Substitutions in an antibody Fv against a CoA-binding domain-containing protein

The target was a CoA-binding domain-containing protein from Erysipelotrichales: MNAKDILTNYQNFAVIGVTNNHDKFGYKIFQRLKQLNKTVFGISPIYKDIDGITTYSSLSEVNKKIDVAVFVVNPKFGIEYAKECQKLEINHIWLQPGTYDDNLISLIKDTNINYYPNCILVESQDI

The starting Fv, with its heavy (H:) and light (L:) chains each numbered sequentially, was: VH: EVQLVQSGAEVKKPGSSVKVSCKASGGTEFTLLGSWVRQAPGQGLEWMGGINYYIDTANYAQKFQGRVTITADESTSTAYMELSSLRSEDTAVYYCARLLGKYSRPYISWGQGTLVTVSS VL: NFMLTQPHSVSESPGKTVTISCTRSSGNIGFIYLYWYQQRPGSAPTTVIYREGNRQSGVPDRFSGSIDSSSNSASLTISGLKTEDEADYYCQSYGNSNYILVFGGGTKLTVL

Co-folded model of the target and the binder:
């Protein structure tokens, strides 16, 4: 299953690293997935909302099905979110450019979680 | 829990610069946000600027734009605030404050404060 | 782009209950995280409440935080007042973008 298959086959996305700064990818990714008619949960320990839409401080606080976790954070925070994905049985991690390092990839490879080092803005252009 | 220890008090002349350090110890939680806040004698808390480590961005209050630089050294878990072109009205206690994250339970830690006195 | 407004001072007797308000000037109070800090004279601020109603570790349960949508405000409530509670109290949130910090003006609590 490739990156485009993830965007076409799954409905429930969590975006980790959402922000109200419209110039940052956390905002752009959140909005793009909503434009694709996805169910999108924003994850931020800092902002309570994005454009009036309630966010969550962690993946576990969502309390709804998450098919794909999209990482838009510094790689050192990705370690803890990947562990949370494993605990919650989230089987797909999308890694935006600049959001992973060797430590994070090694952690994910020790699990059954599939990962996709791609850009949602690029992969969604023809959807 | 993470403890923040700041560098000692400084006496400065107008026109000079000061660099205050803030070292974290005593915990494993990552810093989500690192902020610098000052308090002039008898006044309230005034935000100067900070770093969002979660998404790698920095912001400064308009009042301090161009005079303040906030940096961090990951290897020593230390943040720095440098304020240039000091004036007598910059006499204040300077605090670092950090929002520290561990999954869904972030908390805030404050440094002990650093008195900076600007006098001729 | 909002302000947080606090009363300048409040006072109450030992053993009683006091409430300190923090009113958001524009936008919905329910859309921001509220923090409360205590600052005793000559000391650094310490965190009392994070994210509206969660006590920081080591804070007595007589301190509580709440939100009131009808007045567009947050409140810090201190029950069983003690003389050591005499301090300045600040509310704080993050602004709409770039995690800019917005502080209330502070409230001086006097315990008489």
């Amino acid at each position: 299953m490739n990156a485009k298959d993830i965007l076409t086959n799954y409905q429930n996305f969590a975006v980790i690293g959402v922000t109200n700064n419209h110039d940052k990818f956390g905002y752009k990714i959140f909005q793009r997935l909503k434009q694709l008619n996805k169910t999108v949960f924003g994850i931020s320990p800092i902002y309570k909302d994005i454009d009036g839409i309630t966010t969550y401080s962690s993946l576990s606080e969502v309390n709804k099905k998450i098919d794909v976790a999209v990482f838009v954070v510094n790689p050192k925070f990705g370690i803890e979110y990947a562990k949370e994905c494993q605990k919650l049985e989230i089987n797909h991690i999308w890694l935006q450019p600049g959001t992973y390092d060797d430590n994070l990839i090694s952690l994910i490879k020790d699990t059954n979680i599939n990962y996709y080092p791609n850009c949602i803005l690029v992969e969604s252009q023809d959807i | 829990e993470v403890q923040l220890v700041q560098s000692g008090a400084e006496v400065k002349k107008p026109g000079s610069s000061v660099k205050v350090s803030c070292k974290a110890s005593g915990g494993t939680e990552f810093t989500l946000l690192g902020s610098w806040v000052r308090q002039a004698p008898g006044q309230g808390l005034e935000w100067m600027g900070g770093i969002n480590y979660y998404i790698d961005t920095a912001n400064y209050a308009q009042k301090f734009q161009g005079r303040v630089t906030i940096t961090a050294d990951e290897s020593t878990s230390t943040a720095y605030m440098e304020l240039s072109s000091l004036r007598s009205e910059d006499t204040a206690v300077y605090y670092c404050a950090r929002l520290l994250g561990k999954y869904s339970r972030p908390y805030i830690s404050w440094g002990q404060g650093t008195l900076v006195t600007v006098s001729s | 782009n909002f302000m947080l407004t606090q009363p300048h001072s409040v006072s109450e007797s030992p053993g009683k209950t006091v409430t300190i308000s923090c009113t958001r000037s524009s936008g919905n109070i329910g859309f921001i995280y509220l923090y409360w800090y205590q600052q005793r004279p000559g000391s650094a601020p310490t965190t009392v409440i994070y994210r509206e109603g969660n006590r920081q570790s080591g804070v007595p349960d007589r301190f509580s935080g709440s939100i009131d949508s009808s007045s567009n405000s947050a409140s810090l409530t201190i029950s069983g007042l003690k003389t050591e509670d005499e301090a300045d109290y600040y509310c704080q949130s993050y602004g709409n973008s770039n995690y800019i910090l917005v502080f209330g003006g502070g409230t001086k609590l006097t315990v008489l």

All structures and changes in binding described here were predicted by computer, and none was measured experimentally.

Design 1 changed N to S at position L:96, in CDR-L3, and computed binding stayed about the same. The asparagine had only grazed target N20 and Y47. The serine made a backbone hydrogen bond with N20, while elsewhere L:R51 lost its hydrogen bond to target S57. The starting Fv remained the incumbent, the best design so far and the base for the next.

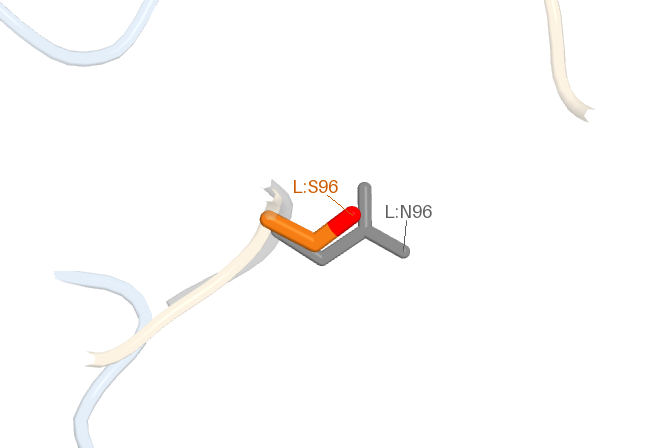
N to S at position L:96, with the old side chain gray and the new one orange; target residues, otherwise blue, are too distant to appear. Each close-up shows one of several predicted models, with close polar atoms joined by dashes; the text counts only contacts that most of the models share.

Design 2 combined I to S at position L:32, in CDR-L1, with R to K at position L:51, in CDR-L2. Computed binding held level. The isoleucine had lain at the fringe of target K48, whereas the serine rested against target Y47. The lysine preserved both the arginine's positive charge and its hydrogen bond to target S57. Neither substitution was kept.

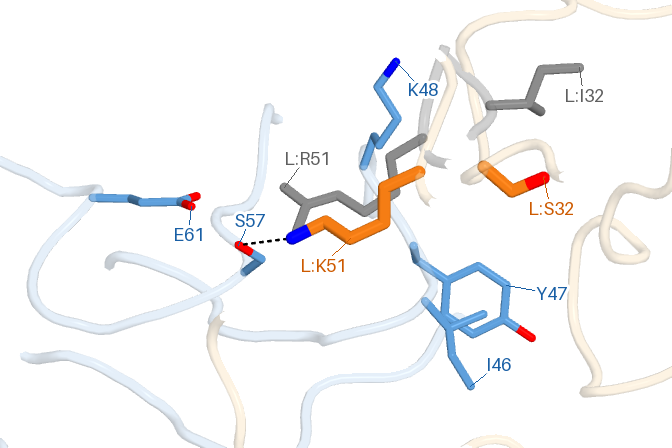
I to S at position L:32 and R to K at position L:51, with target I46, Y47, K48, S57 and E61.

Design 3, S to N at position H:104 in CDR-H3, left computed binding essentially unchanged. The serine had skimmed target S57, S58 and E61, and the asparagine skimmed only S58. Exchanging small polar side chains probably mattered little so far out on the rim, and the serine stayed.

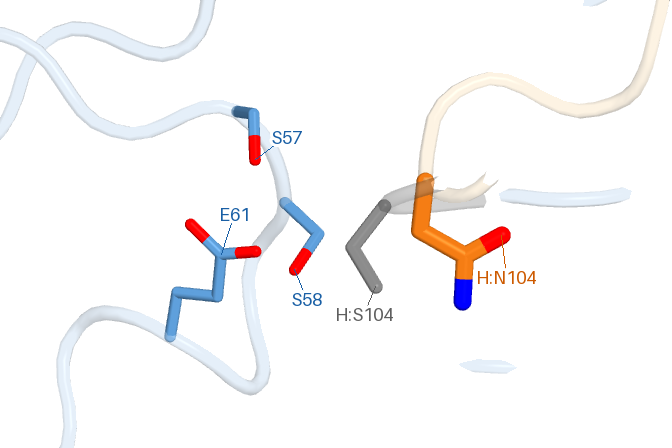
S to N at position H:104, with target S57, S58 and E61.

In design 4, S to T at position L:97 in CDR-L3 made no clear difference to computed binding. The serine had sat against target N20, but the branched threonine found no lasting contact. Nearby hydrogen bonds from L:N98 and L:Y99 were lost, while H:T57 gained one to target K24, possibly in compensation. The incumbent stood.

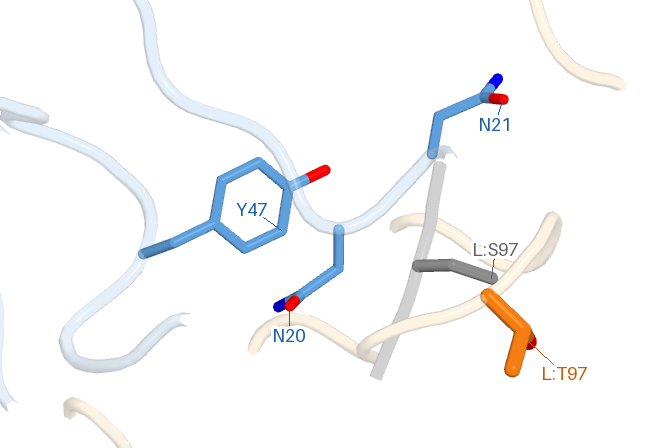
S to T at position L:97, with target N20, N21 and Y47.

Design 5 paired A to I at position H:58, in CDR-H2, with I to S at position L:32. Computed binding went up, and this became the incumbent. Neither residue at H:58 had a steady contact with the target, although the adjacent H:T57 now lay against target K24. L:S32 again traded a glancing contact with target K48 for packing against Y47, and L:F31 joined it there as L:Y33 let go.

The same serine had brought no gain in design 2, which might suggest an indirect effect of H:I58 on its loop. Neither substitution was tried alone, however, so the improvement belonged to the pair.

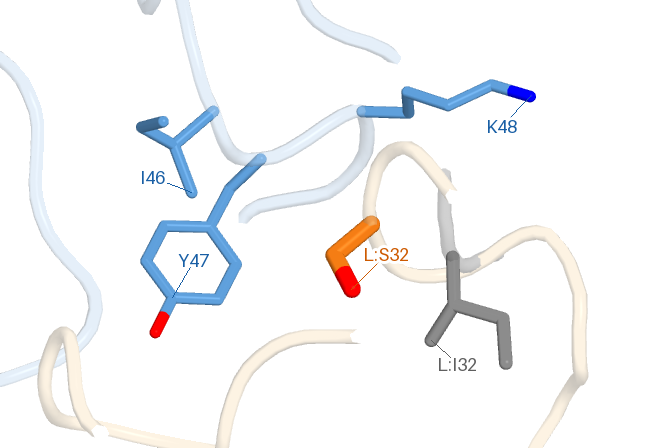
I to S at position L:32, with target I46, Y47 and K48.

Design 6 changed F to L at position H:30, in CDR-H1, and computed binding went up. Both side chains lay against K76 and F77 on a target helix, so the contacts did not explain the gain. The smaller, more flexible leucine may have fitted that surface more easily while remaining hydrophobic. It was carried forward.

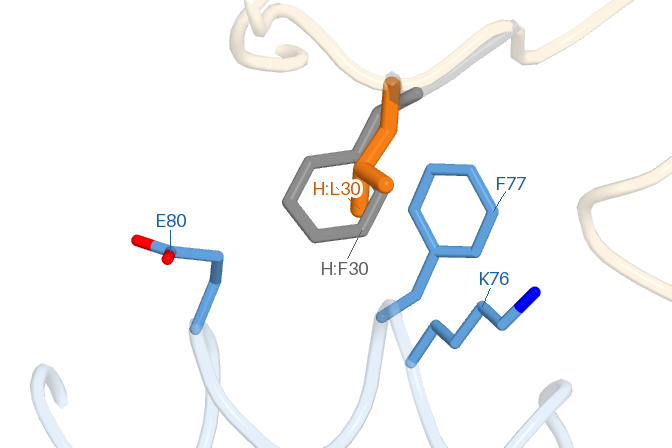
F to L at position H:30, with target K76, F77 and E80.

Design 7 brought together L to K at position H:30 and G to F at position L:30, in CDR-L1. Computed binding went down, and both were dropped. The lysine still met target K76 and F77, but placed a positive charge near that of K76. The phenylalanine, like the glycine, hardly reached target K48, and its neighbours L:F31 and L:S32 came away from target Y47. Charge repulsion, a disturbed CDR-L1 or both could have been responsible.

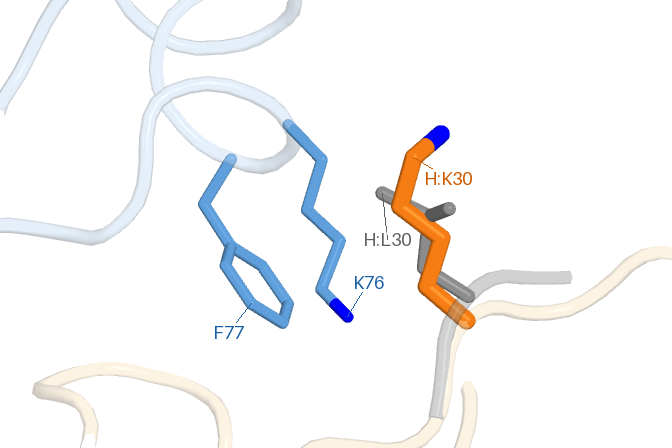
L to K at position H:30, with target K76 and F77.

With design 8, Y to F at position H:54 in CDR-H2, computed binding went down. The phenylalanine kept the ring's place among target G17, P45, V73, F77 and Y81, along with the backbone hydrogen bond to N74. Lacking a hydroxyl, it could not keep the hydrogen bond to Y81. Some light-chain contacts with target Y47 also disappeared, but the simplest inference was that this largely hydrophobic pocket favored a ring with a polar partner for Y81. The tyrosine was retained.

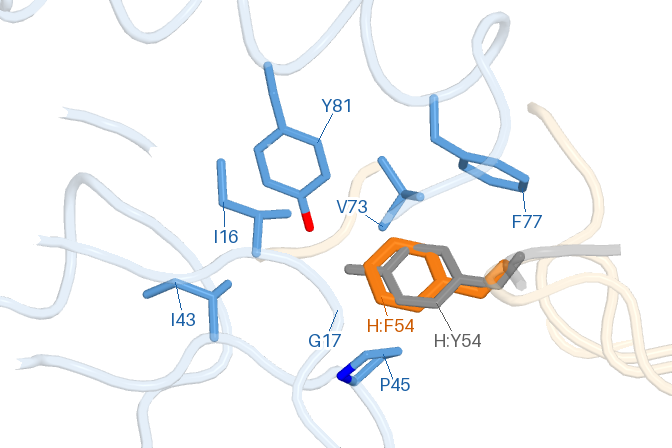
Y to F at position H:54, with target residues including G17, P45, V73, F77 and Y81.

Design 9 substituted Y to V at position L:94, in CDR-L3, with little effect on computed binding. The tyrosine had leaned on target I46, while the shorter valine merely brushed Y47. H:Y54 picked up a contact with I46, which may have covered the loss. The valine was not adopted.

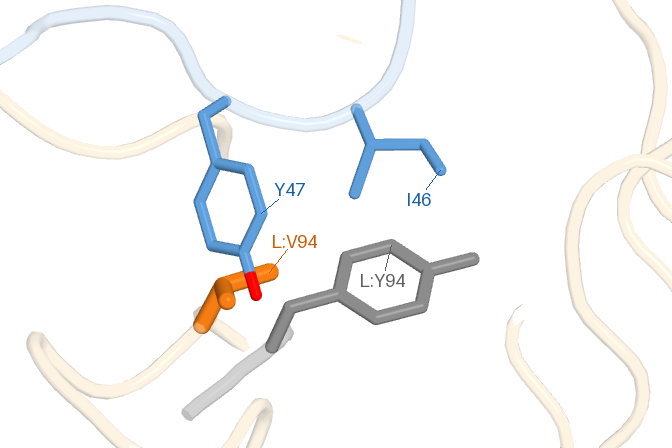
Y to V at position L:94, with target I46 and Y47.

Design 10 changed N to H at position L:96, and computed binding was much as before. Faint contacts with target N20 and Y47 gave way to equally faint ones with N20 and D49. Elsewhere, CDR-H2 exchanged hydrogen bonds to target N74 for others to K24. As in design 1, the side chain at L:96 seemed to matter little, and the incumbent stayed.

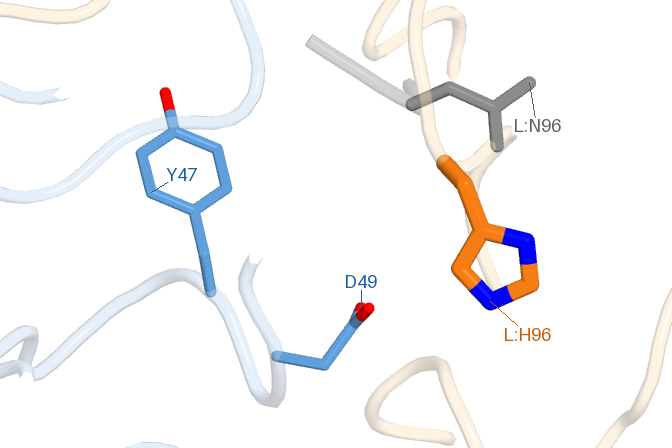
N to H at position L:96, with target Y47 and D49.

Design 11 joined Y to F at position H:54 with Y to L at position L:99, in CDR-L3. Computed binding went down. The hydrogen bond from H:54 to target Y81 was again missing. L:Y99 had contacted target I46 and Y47, with a backbone hydrogen bond to the latter, and the leucine held only I46. The H:54 substitution had been enough to cause a drop in design 8, so the leucine could not be blamed on this evidence. Both were discarded.

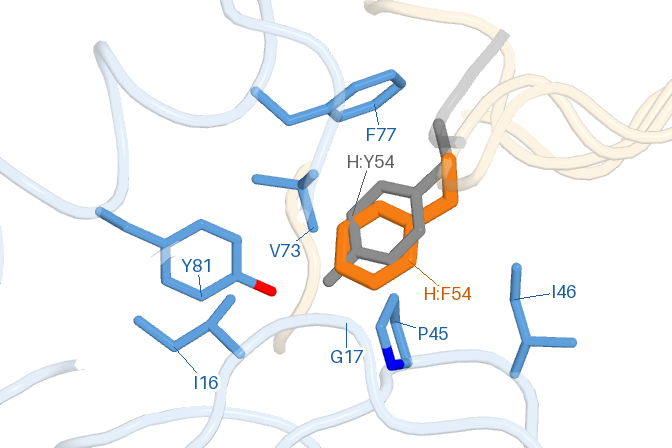
Y to F at position H:54, with target residues including G17, P45, I46, F77 and Y81.

In design 12, Y to G at position H:103 in CDR-H3, computed binding stayed about level. The tyrosine had covered target S58, E80 and Y81, and the glycine made no persistent contact. L:R51 gained a hydrogen bond to target S57. That a whole ring could be removed suggested that its packing contributed little, however substantial it looked. The incumbent kept its tyrosine.

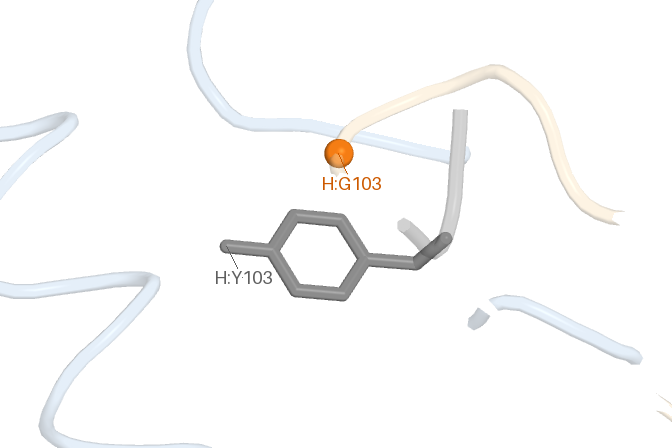
Y to G at position H:103, with the old binder laid onto the new pose and no target residue near enough to draw.

Design 13 changed I to Y at position H:55, in CDR-H2. Computed binding went up. The isoleucine had scarcely reached target V72, whereas the tyrosine lay against two target loops, touching G17, V18 and T19 on one and I46 and Y47 on the other. It also formed hydrogen bonds to S44 and the backbone of V18.

The longer aromatic side chain probably filled space the isoleucine had left open, and its hydroxyl suited loops, where backbone groups are often free to pair. Nearby, backbone hydrogen bonding to target N74 passed from H:Y54 to H:Y53. This design became the incumbent.

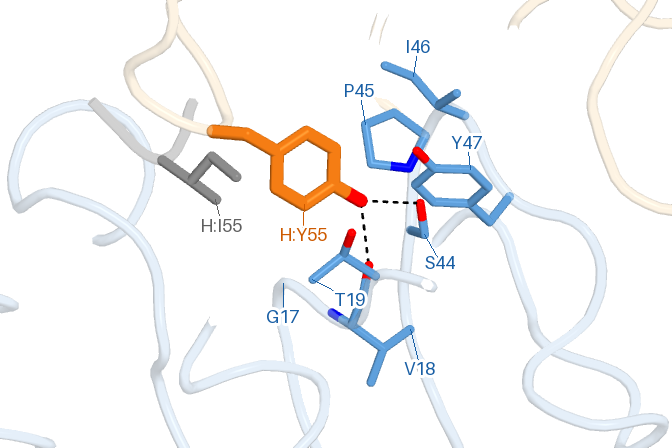
I to Y at position H:55, with target G17, V18, T19, S44, P45, I46 and Y47.

Design 14, R to Y at position L:51, produced no real change in computed binding. The arginine's hydrogen bond to the backbone of target P45 was replaced by tyrosine packing against S57. A positive charge therefore appeared dispensable here, though the ring offered no advantage and was not kept.

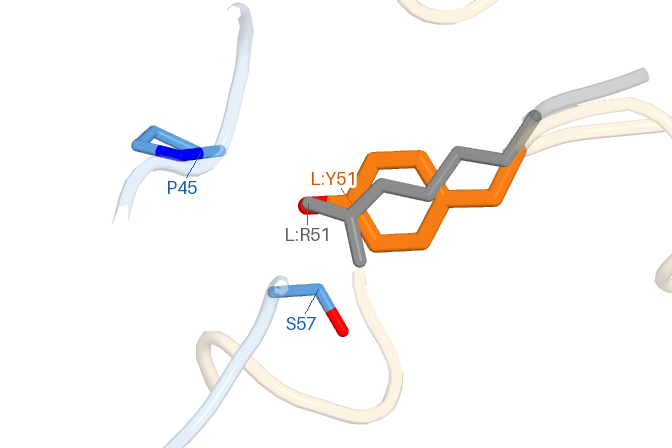
R to Y at position L:51, with target P45 and S57.

Design 15 changed Y to L at position L:35, in CDR-L1, and computed binding held steady. Neither side chain engaged the target consistently, which probably explained the tolerance. L:R51 moved its hydrogen bond from the backbone of target P45 to S57. The incumbent was unchanged.

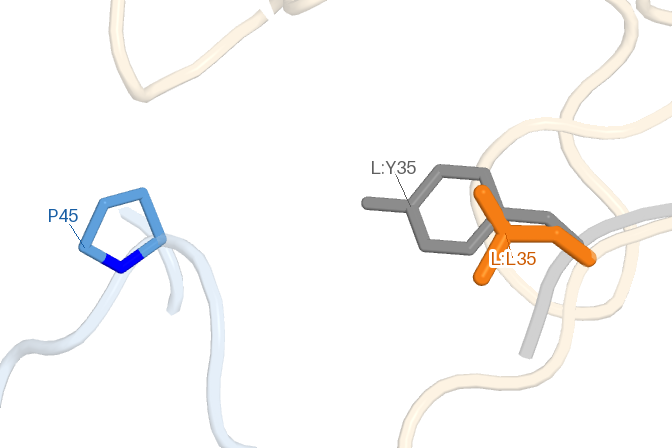
Y to L at position L:35, with target P45.

Design 16 carried Y to L at position L:99 on its own, and computed binding remained about the same. In the incumbent, this tyrosine hydrogen-bonded to target T19 and lay against N21 and Y47. The leucine gave up the bond and settled against I46 and Y47, apparently an adequate hydrophobic replacement. This fitted H:54 being the cause of the drop in design 11, although H:Y55 had been added since. The leucine was not carried forward.

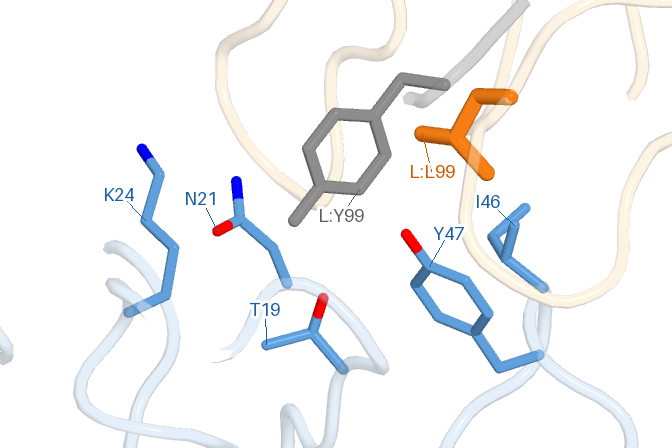
Y to L at position L:99, with target T19, N21, K24, I46 and Y47.

In design 17, Y to W at position L:35 left computed binding roughly where it was. The larger ring had no more lasting contact with the target than the tyrosine, and it was not kept. Together with design 15, this suggested that side-chain size here had little bearing on the interface.

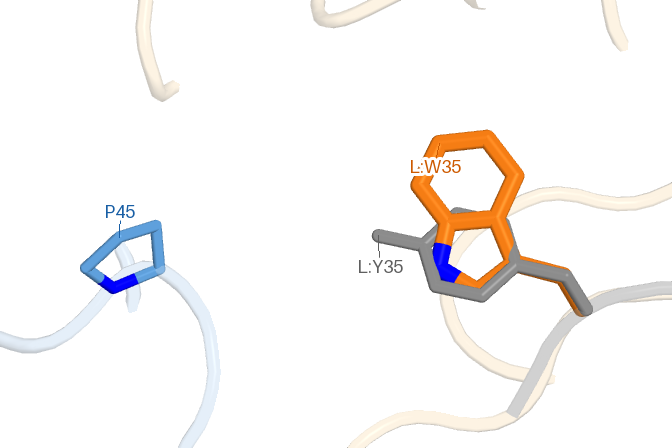
Y to W at position L:35, with target P45.

The best design overall was design 13, in which computed binding had gone up by a large margin from the start. It carried F to L at position H:30, I to Y at position H:55, A to I at position H:58 and I to S at position L:32.

Its sequence was: VH: EVQLVQSGAEVKKPGSSVKVSCKASGGTELTLLGSWVRQAPGQGLEWMGGINYYYDTINYAQKFQGRVTITADESTSTAYMELSSLRSEDTAVYYCARLLGKYSRPYISWGQGTLVTVSS VL: NFMLTQPHSVSESPGKTVTISCTRSSGNIGFSYLYWYQQRPGSAPTTVIYREGNRQSGVPDRFSGSIDSSSNSASLTISGLKTEDEADYYCQSYGNSNYILVFGGGTKLTVL

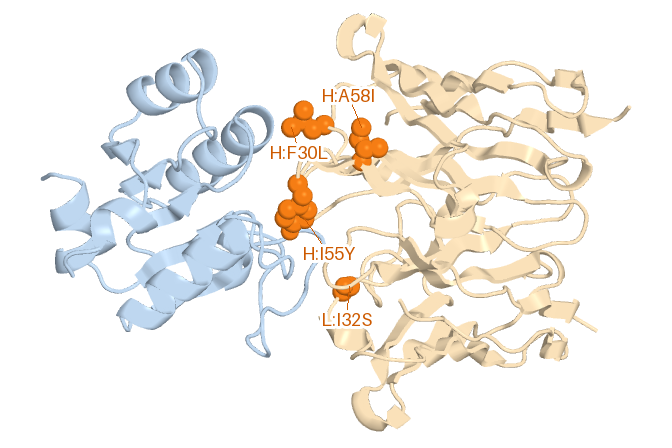
The whole final complex, with the target pale blue, the binder pale orange and the side chains that differ from the start as orange spheres.

For this target, the predictions most clearly favored adjacent tyrosines in CDR-H2, each combining ring packing with hydrogen bonding. H:Y54 sat among target G17, P45, V73, F77 and Y81 and bonded to Y81, while H:Y55 bridged the loops bearing V18 and S44. At H:30, beside target F77, they preferred leucine to phenylalanine. They also favored H:I58 and L:S32 as a pair.

Around that core, the modelled light chain held the target loop from P45 to D49, chiefly through the aromatic L:F31, L:Y33, L:Y94 and L:Y99, although smaller hydrophobic residues were tolerated at L:94 and L:99. The acidic L:E52 and H:E74 formed salt bridges with target K48 and K76 respectively, but were never varied. Substitutions at L:35, L:51, L:96, L:97, H:103 and H:104 made little predicted difference. The predictions argued against removing the hydroxyl of H:Y54, and against combining lysine at H:30 with phenylalanine at L:30.